# A nanobody against a Lentisphaerota carrier domain

The binder covers a mostly helical face of a carrier domain-containing protein from Lentisphaerota, where hydrophobic side chains lie among serines and a few charged residues. The binder is a nanobody, and both chains are numbered sequentially, without antibody numbering.

Target sequence: MENPTADQVKAWLLEEISAITGTDAKLIDPSHSLSQNGISSMGFVELLIGISREFKIELLNSELSASDVASIDAFAAKIARTGS

Starting nanobody: QVQLVESGGGSVQAGGSLRLSCAASGNTSVIQVFGWFRQGPGKEREGVASILRVNGLTYYTDSVKGRFTISQDNAKNTIYLQMNSLKPEDTAMYFCAGLDLSGWSSSSREHLMYWGRGTQVTVSS

Here is the predicted structure of the unmutated complex.
């Protein structure tokens, strides 16, 4: 996906987190962090890999900060800014 | 051709601290993410902390957040896990892991995990 909006990225993230954790996507709180939504350290790495594939960006080589991953909403915004 | 050797495990009373070390050797430049995993009695192995090598970004599972700190010393090819405020439920075999993504692309799903042999951490009440 090229030039995704933050809302498109957020929708994708909610589905992917649901698949990783087994939690219904509607129960995932996008204002909370990945860890608060049940993502383990391996789940986080799997998520980074999936994002890089889906949006054709290299998050492992990009400038990511703690604030960028402080919530699903913040993460979606960072990915959308990086994916253009 | 990456070797990971953990050390620093042992027994400690609840509330105590331990520092684990993981010495990496061999072709370590292929490793993009280092992590610590643990496996408690009768449980599946779970990731507890990871660090992105290029920028030092850390991630923690919620049960250890605020108590555990992963760090790296690239000059020594060593990864650390500082474990504070230990609880009996932290009792597990702790494994160092390295993720090789050098073969990763949009058309390839290949990645390699390198594992240490583990070091036992036992927390008594």
């Amino acid at each position: 996906m090229e030039n995704p909006t933050a809302d498109q990225v957020k929708a994708w993230l909610l589905e992917e987190i649901s698949a990783i954790t087994g939690t219904d996507a509607k129960l995932i709180d996008p204002s909370h962090s990945l860890s608060q939504n049940g993502i383990s350290s391996m789940g986080f790495v799997e998520l980074l890999i999936g994002i890089s594939r889906e949006f054709k960006i290299e998050l492992l080589n990009s400038e990511l900060s703690a604030s960028d991953v402080a919530s699903i909403d913040a993460f979606a915004a960072k990915i959308a800014r990086t994916g253009s | 051709q990456v070797q990971l050797v953990e050390s620093g495990g042992g027994s400690v009373q609840a509330g105590g601290s331990l520092r684990l070390s993981c010495a990496a050797s061999g072709n370590t430049s292929v490793i993009q993410v280092f992590g610590w995993f643990r496996q408690g009695p009768g449980k599946e192995r779970e990731g507890v902390a990871s660090i992105l090598r290029v920028n030092g970004l850390t991630y923690y599972t919620d049960s250890v957040k605020g108590r555990f700190t992963i760090s790296q010393d690239n000059a020594k090819n060593t990864i650390y896990l500082q474990m504070n405020s230990l609880k009996p439920e932290d009792t597990a075999m702790y494994f160092c892991a390295g993720l090789d993504l050098s073969g990763w692309s949009s058309s390839s799903r290949e990645h390699l995990m390198y594992w240490g042999r583990g070091t036992q951490v036992t927390v008594s009440s």

All structures and binding outcomes here are computed, not measured. Each candidate applies one or more swaps to the working design, the best so far, and is compared with it.

## Tyr59Thr

Assuming Tyr59Thr were built, would it be expected to beat the starting design at binding the target?

Result: Probably not; they'd be about even. In CDR2, Tyr59 lies against target Leu34, Ser35, Ile39, Ser40, Ser41 and Phe44 and hydrogen-bonds to the backbone of Ser35 and Ile39. The smaller threonine meets target Glu58 in a different pose, so the tie says little about its fit in the original site. Tyrosine stays.

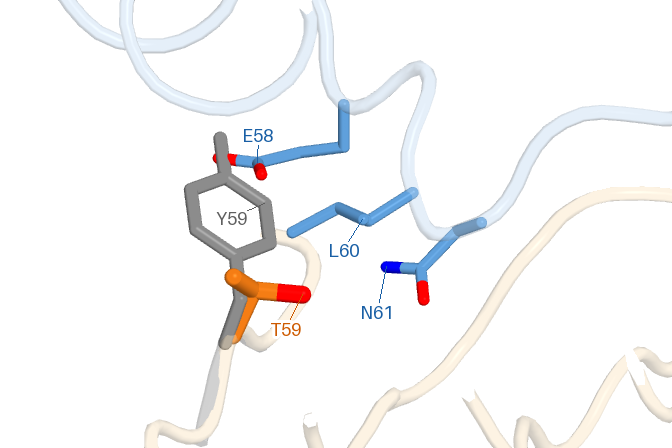
Tyr59Thr near target Glu58, Leu60 and Asn61, with the old binder overlaid on the new pose, the old side chain gray, the new orange and target residues blue. The close-ups each come from a single predicted structure, whose polar contacts are dashed; the text goes by what most predictions agree on, which may be fewer bonds.

## Ser50His/Asn55Trp/Tyr59Leu

Does this variant show enhanced predicted affinity over the working design?

Result: No, predicted affinity is diminished. Before these CDR2 swaps, Ser50 grazes target Ser41, Phe44 and Val45, and Asn55 hydrogen-bonds to the backbone of target Ser62. No reliable pose emerges afterward. Added bulk and the loss of Tyr59's hydroxyl could both contribute.

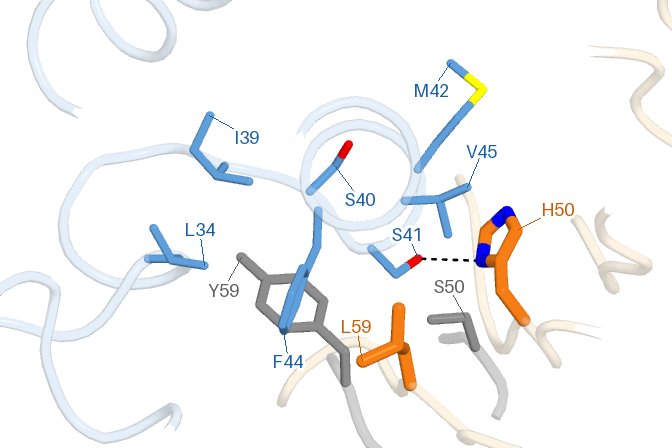
Tyr59Leu and Ser50His near target Ile39, Ser41, Phe44 and Val45.

## Leu57Trp/Tyr59Gly/Arg109Asn

Would these swaps make the binder better?

Result: Probably not; it looks worse. Leu57 in CDR2 rests on target Leu64 and Ser65, while Arg109 in CDR3 lies against target Arg53 despite their like charges. The candidate has no trustworthy placement. Glycine removes the whole Tyr59 side chain, but its effect cannot be separated from the others.

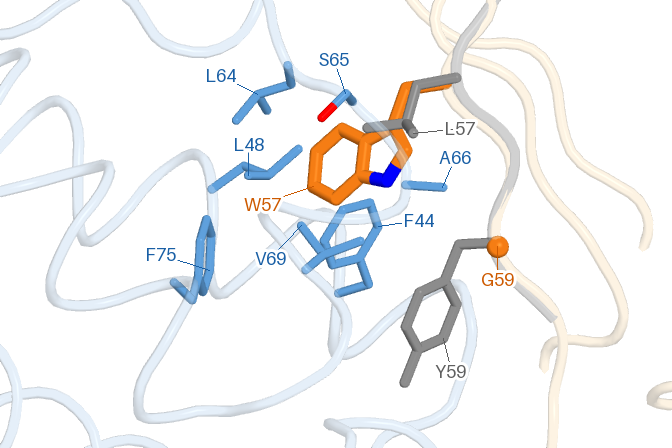
Tyr59Gly and Leu57Trp overlaid on the earlier pose, near target Phe44, Leu64 and Val69.

## Tyr59Gly/Leu101Ile/Ser106Gly

If built, would this candidate outdo the working design?

Result: Probably not; it would fall short. In CDR3, Leu101 contacts target Ile49 and Leu60, and Ser106 skims target Arg53. The new pose is uncertain. Two glycines may loosen the loops while giving up contacts, though no swap is tested alone.

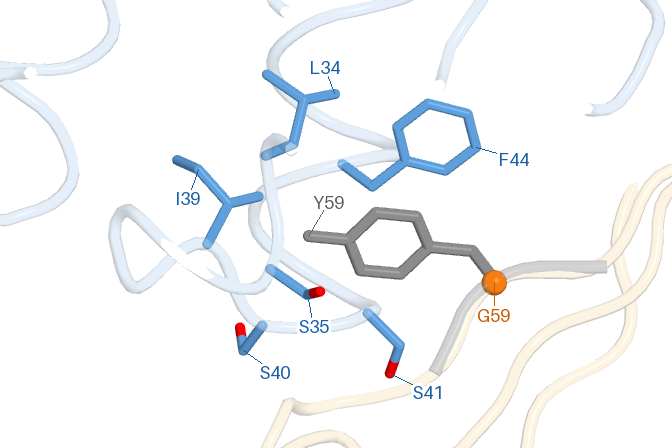
Tyr59Gly overlaid on the earlier pose, near target Leu34, Ile39 and Phe44.

## Ser106Asp

Does Ser106Asp enhance computed affinity?

Result: No, predicted affinity is comparable. An acid might be expected to pair with target Arg53, which Ser106 only brushes. Instead the pose changes and the aspartate finds no lasting partner, so serine stays.

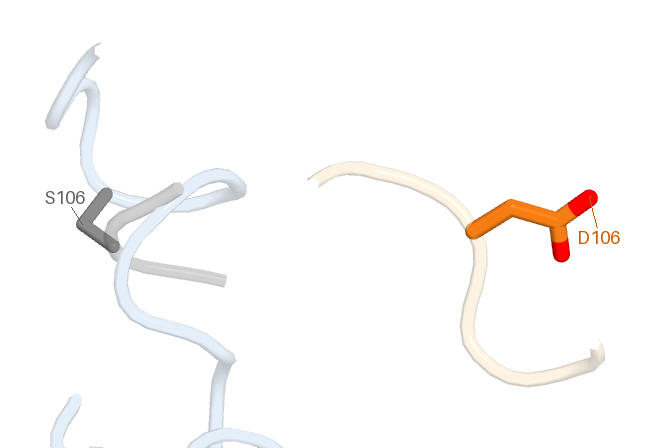
Ser106Asp with the old binder overlaid on the new pose and no target residue close enough to draw.

## Leu57Ile

Would Leu57Ile make the binder better?

Result: Probably not; it looks worse. Leucine sits on target Leu64 and Ser65, whereas the isoleucine candidate has no dependable pose. The two are equally large and similarly hydrophobic, so isoleucine's branching next to the backbone is the likely problem.

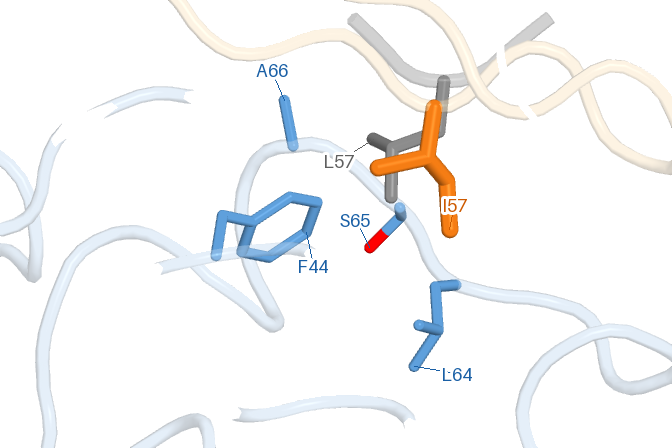
Leu57Ile near target Phe44, Leu64, Ser65 and Ala66.

## Val33Met/Asn55Tyr/Met113Trp

Assuming this variant were built, would it be expected to bind better than the working design?

Result: Probably not; it would fall short. Val33 in CDR1 lightly touches target Val45 and Leu60, Asn55 bonds to target Ser62, and Met113 in CDR3 leans on target Met42. All three grow, and no convincing pose results. Crowding is plausible, but its location is unknown.

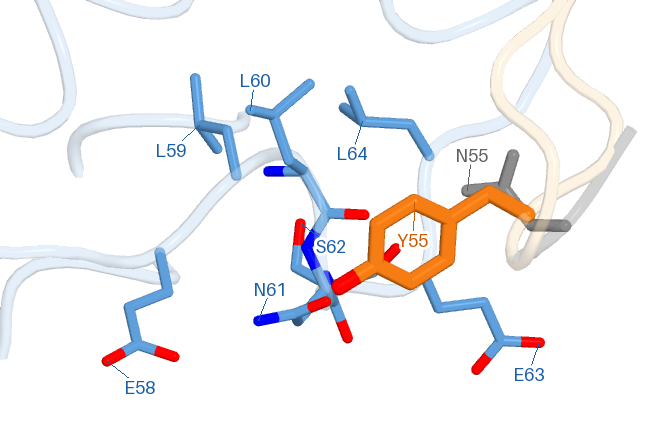
Asn55Tyr overlaid on the earlier pose, near target Leu60, Asn61 and Ser62.

## Val54Arg

Does Val54Arg show enhanced modelled affinity over the working design?

Result: Yes, predicted affinity is enhanced. Valine in CDR2 hardly reaches target Leu60 and Asn61, while arginine settles against Asn61. Its length and polar tip seem suited to this polar neighbor. Binder Leu57 also gains contact with target Val69, and framework Thr61 hydrogen-bonds to the backbone of target Ser41. Arg54 joins the working design.

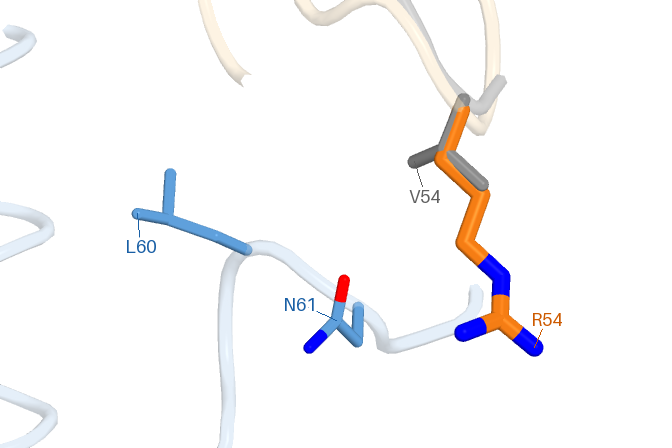
Val54Arg beside target Leu60 and Asn61.

## Leu57Val

Would Leu57Val improve the binder?

Result: Probably not; it looks worse. Leu57 now spans target Phe44, Leu64, Ser65, Ala66 and Val69, but valine keeps only Leu64. Shorter, and branched like isoleucine, it apparently cannot reach across this largely hydrophobic patch.

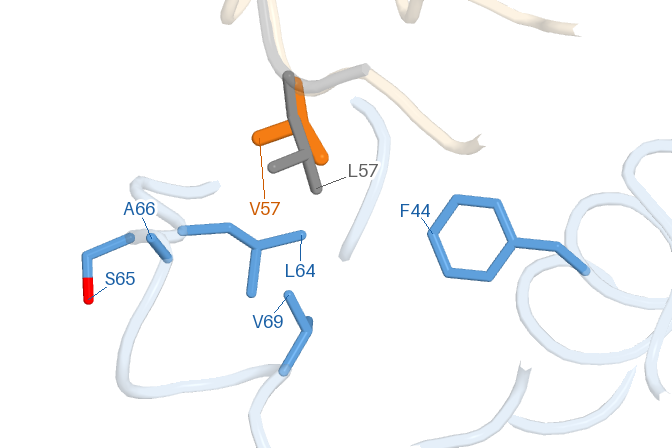
Leu57Val near target Phe44, Leu64 and Val69.

## Arg54Tyr/Leu57Ile

If this pair were built, would it beat the working design?

Result: Probably not; it would fall short. Tyrosine only grazes target Asn61, where arginine sits closely, and isoleucine retains just Leu64 of the target patch under Leu57. This agrees with the earlier isoleucine result but leaves tyrosine's share unclear.

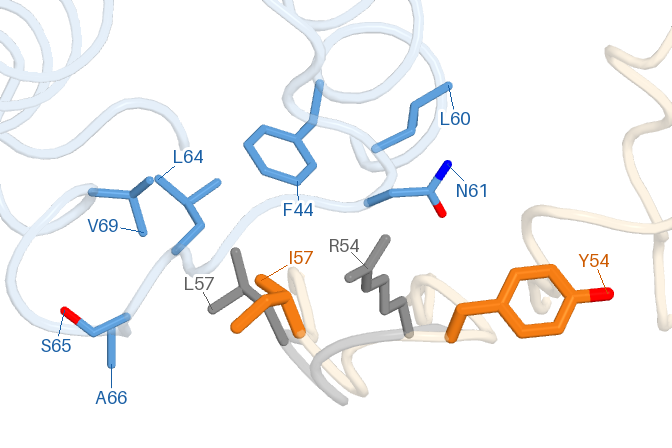
Leu57Ile and Arg54Tyr near target Phe44, Asn61 and Leu64.

## Arg54Ser/Tyr59Trp

Does this variant show enhanced computed affinity?

Result: No, predicted affinity is greatly diminished, and the pose is unreliable. Serine is probably too short to replace Arg54 against target Asn61. Tryptophan is aromatic but lacks Tyr59's hydroxyl, the likely link to the target backbone at Ser35 and Ile39. Either swap could be responsible.

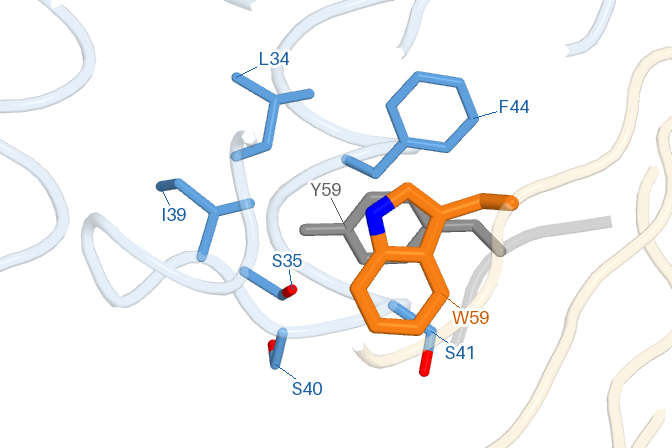
Tyr59Trp near target Ser35, Ile39 and Phe44.

## Val33Glu/Arg54Trp/Arg109Glu

Would these swaps make a better binder?

Result: Probably not; it looks worse, with no credible placement. Glu109 could in principle attract target Arg53. However, Glu33 puts a charge where valine brushes hydrophobic target Val45 and Leu60, and a rigid ring replaces Arg54 at target Asn61. The effects cannot be untangled.

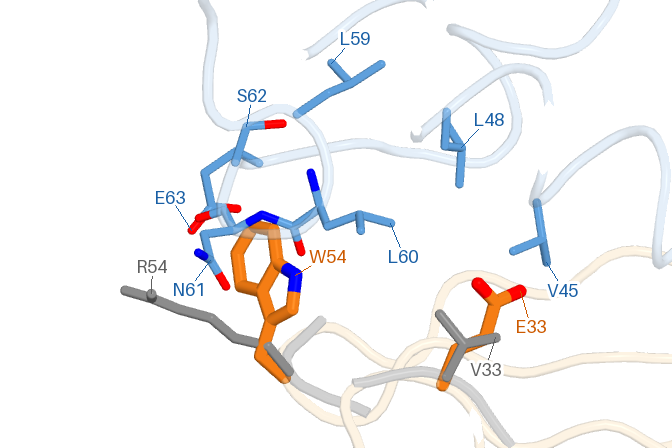
Val33Glu and Arg54Trp overlaid on the earlier pose, near target Val45, Leu60 and Asn61.

## Arg109Gln

Assuming Arg109Gln were built, is it predicted to bind better than the working design?

Result: Probably not; it would fall short. Glutamine removes the like charge beside target Arg53, but also most of the contact with it. Arginine's long side chain may contribute more here than the repulsion costs.

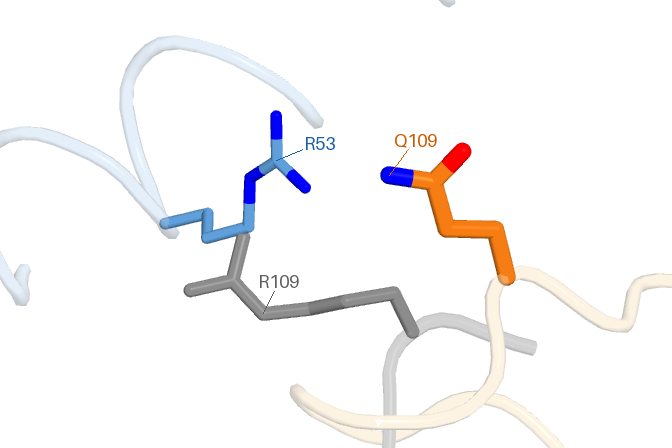
Arg109Gln beside target Arg53.

## Gln32Val/Tyr59Asn/Leu101Tyr

Does this candidate show enhanced modelled affinity?

Result: No, predicted affinity is sharply diminished, and no firm pose emerges. Gln32 in CDR1 only skims target Leu60, so the larger changes may lie elsewhere. Asparagine lacks Tyr59's broad ring, and tyrosine adds bulk where Leu101 meets target Ile49 and Leu60. None is isolated.

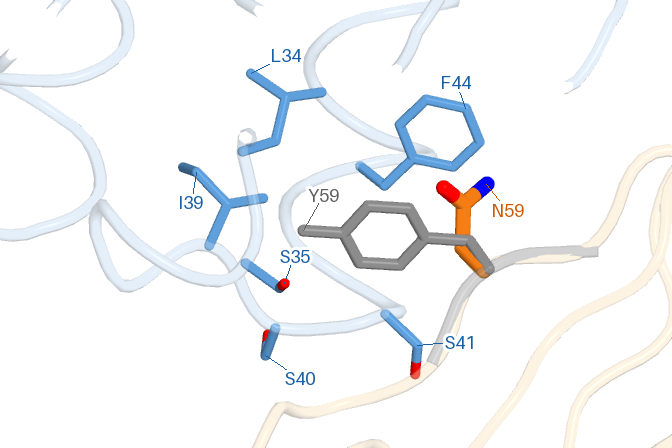
Tyr59Asn overlaid on the earlier pose, near target Ser35, Ile39 and Phe44.

## Ser105Lys

Would Ser105Lys make the binder better?

Result: Probably, yes. Neither residue at this CDR3 position holds a steady target contact, so direct contacts do not explain the gain. Elsewhere, binder Gln32 settles on target Leu60, Leu52 meets target Phe44, and Ser50 hydrogen-bonds to target Ser41. Binder Val48 loses its backbone bond to Ser41, and Asp62 its packing against target Ser35. Lys105 is carried forward.

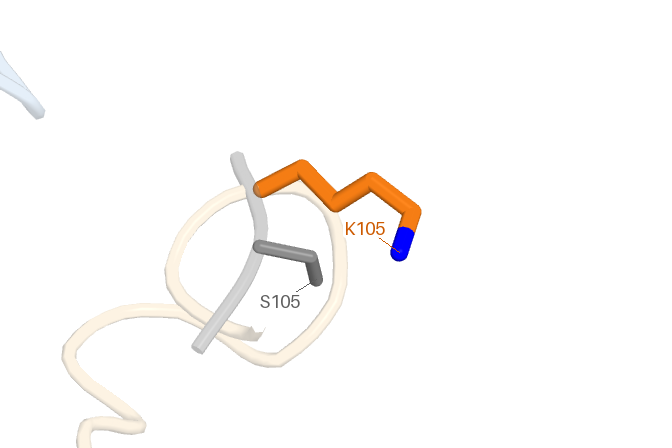
Ser105Lys, with no target residue close enough to draw.

## Gln32Asp/Leu57Phe/His111Met

If built, would this variant beat the working design?

Result: Most likely, yes, and by a wide margin. Asp32 keeps glutamine's contact with target Leu60. Leu57 touches target Leu64, Ala66 and Val69 at this stage, whereas Phe57 covers Phe44, Leu64, Ser65 and Val69. In CDR3, Met111 trades histidine's contact with target Ile49 for Met42 and Val45.

A flat ring and a flexible nonpolar chain plausibly suit these hydrophobic surfaces, though no single swap can take the credit. Hydrogen bonds shift too: binder Arg54 gains one to target Asn61, Val48 replaces Ser50 as a partner of target Ser41, and Asn55 trades the backbone of target Leu64 for that of Leu59. All three swaps are kept.

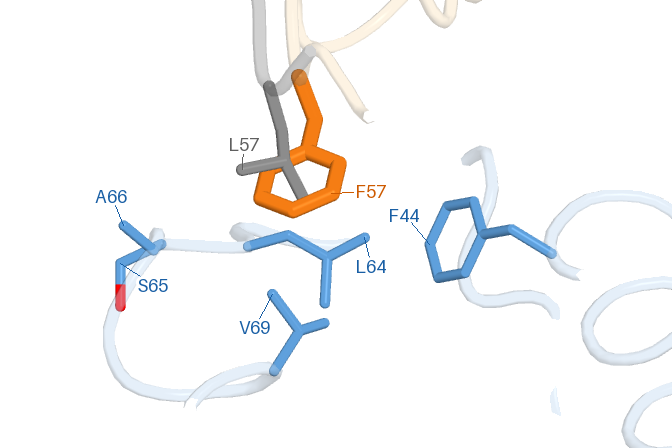
Leu57Phe near target Phe44, Leu64, Ser65 and Val69.

## Arg53Thr/Trp104Ala

Does this pair enhance computed affinity over the working design?

Result: Yes, predicted affinity is enhanced. Binder position 53, in CDR2, has no steady target contact with either residue. In CDR3, Ala104 preserves tryptophan's contact with target Ile49 and adds a backbone hydrogen bond to target Arg53. Binder Lys105 now reaches target Ser52 and Val33 rests on target Val45, although Arg109 loses a salt bridge to target Glu16 and Arg54 its packing on target Asn61. Removing the large ring may let CDR3 sit closer, but the swaps are tested only together. Both are kept.

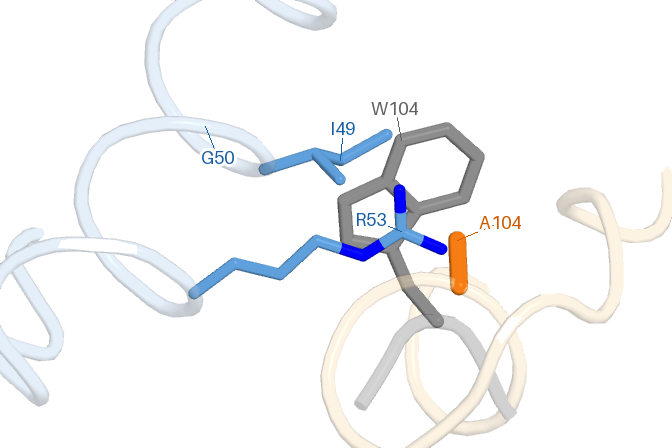
Trp104Ala near target Ile49, Gly50 and Arg53.

## Arg54Met/Tyr59Glu/Lys105His

Would these swaps improve the binder?

Result: Probably not; it looks far worse and has no reliable pose. Methionine cannot replace Arg54's hydrogen bond to target Asn61, and glutamate puts a charge in Tyr59's partly hydrophobic site. Shorter, mostly neutral histidine is unlikely to preserve the salt bridge Lys105 now makes with target Glu58. Any of these could contribute.

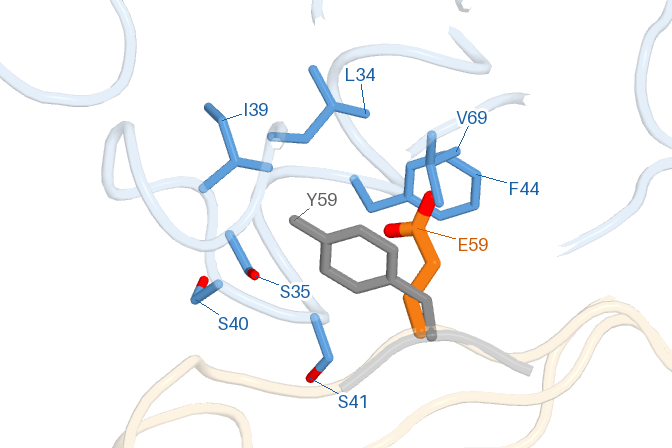
Tyr59Glu overlaid on the earlier pose, near target Leu34, Ile39, Phe44 and Val69.

## Ser50Tyr

Assuming Ser50Tyr were built, would it beat the working design?

Result: Probably not; it would fall far short. Serine just brushes target Ser41 and Val45, while tyrosine presses on both and on Met42. Meanwhile binder Ala49 loses its backbone bond to Ser41, Val33 leaves target Val45, and Tyr59 stops packing against target Ser35. The ring seems to wedge the surfaces apart.

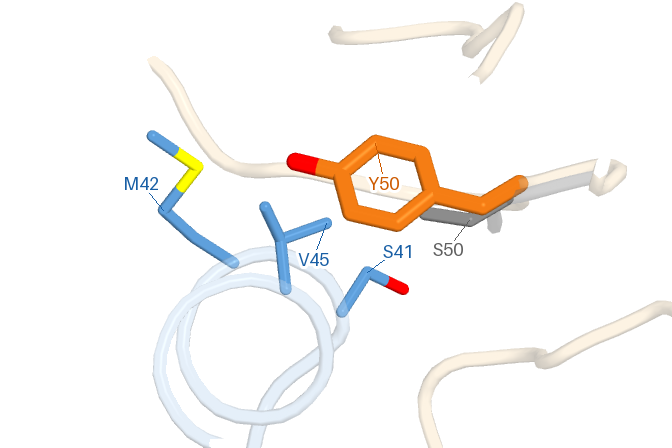
Ser50Tyr near target Ser41, Met42 and Val45.

## What this target wants from a binder

The best design carries Gln32Asp, Arg53Thr, Val54Arg, Leu57Phe, Trp104Ala, Ser105Lys and His111Met. It is predicted to bind far better than the start, with a confidently modelled interface.

Final nanobody: QVQLVESGGGSVQAGGSLRLSCAASGNTSVIDVFGWFRQGPGKEREGVASILTRNGFTYYTDSVKGRFTISQDNAKNTIYLQMNSLKPEDTAMYFCAGLDLSGAKSSSREMLMYWGRGTQVTVSS

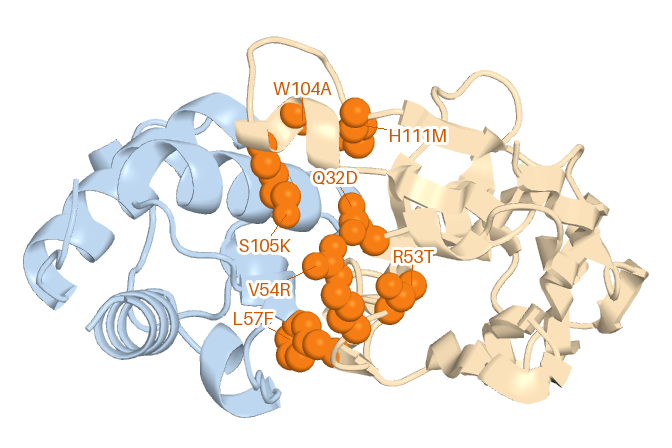
The final complex, with the target pale blue, the binder pale orange and side chains that differ from the start as orange spheres.

The predictions favor a hydrophobic center. Binder Val33, Phe37, Leu99, Leu101 and Met111 cover target Met42, Val45 and Ile49, while Leu52 meets target Leu48 and Leu60. Position 57 does best with leucine or, in combination, phenylalanine over target Phe44, Leu64 and Val69. Tyr59 supplies both broad packing and hydrogen bonds to the target backbone. Its only replacement to hold even, threonine, changes the pose, and the others are tested only in combinations.

Around that center, the predictions favor polar partners: binder Arg54 for target Asn61, Asn55 for the nearby target backbone, Lys105 for target Glu58 and Asp62 for target Ser35. Small residues at binder positions 50 and 104 appear to leave room for backbone hydrogen bonds, from Val48 and Ala49 to target Ser41 and from Ala104 to target Arg53.

The predictions argue against bulk at binder position 50, valine or isoleucine at 57, and trading Arg109 for glutamine merely to remove a like charge.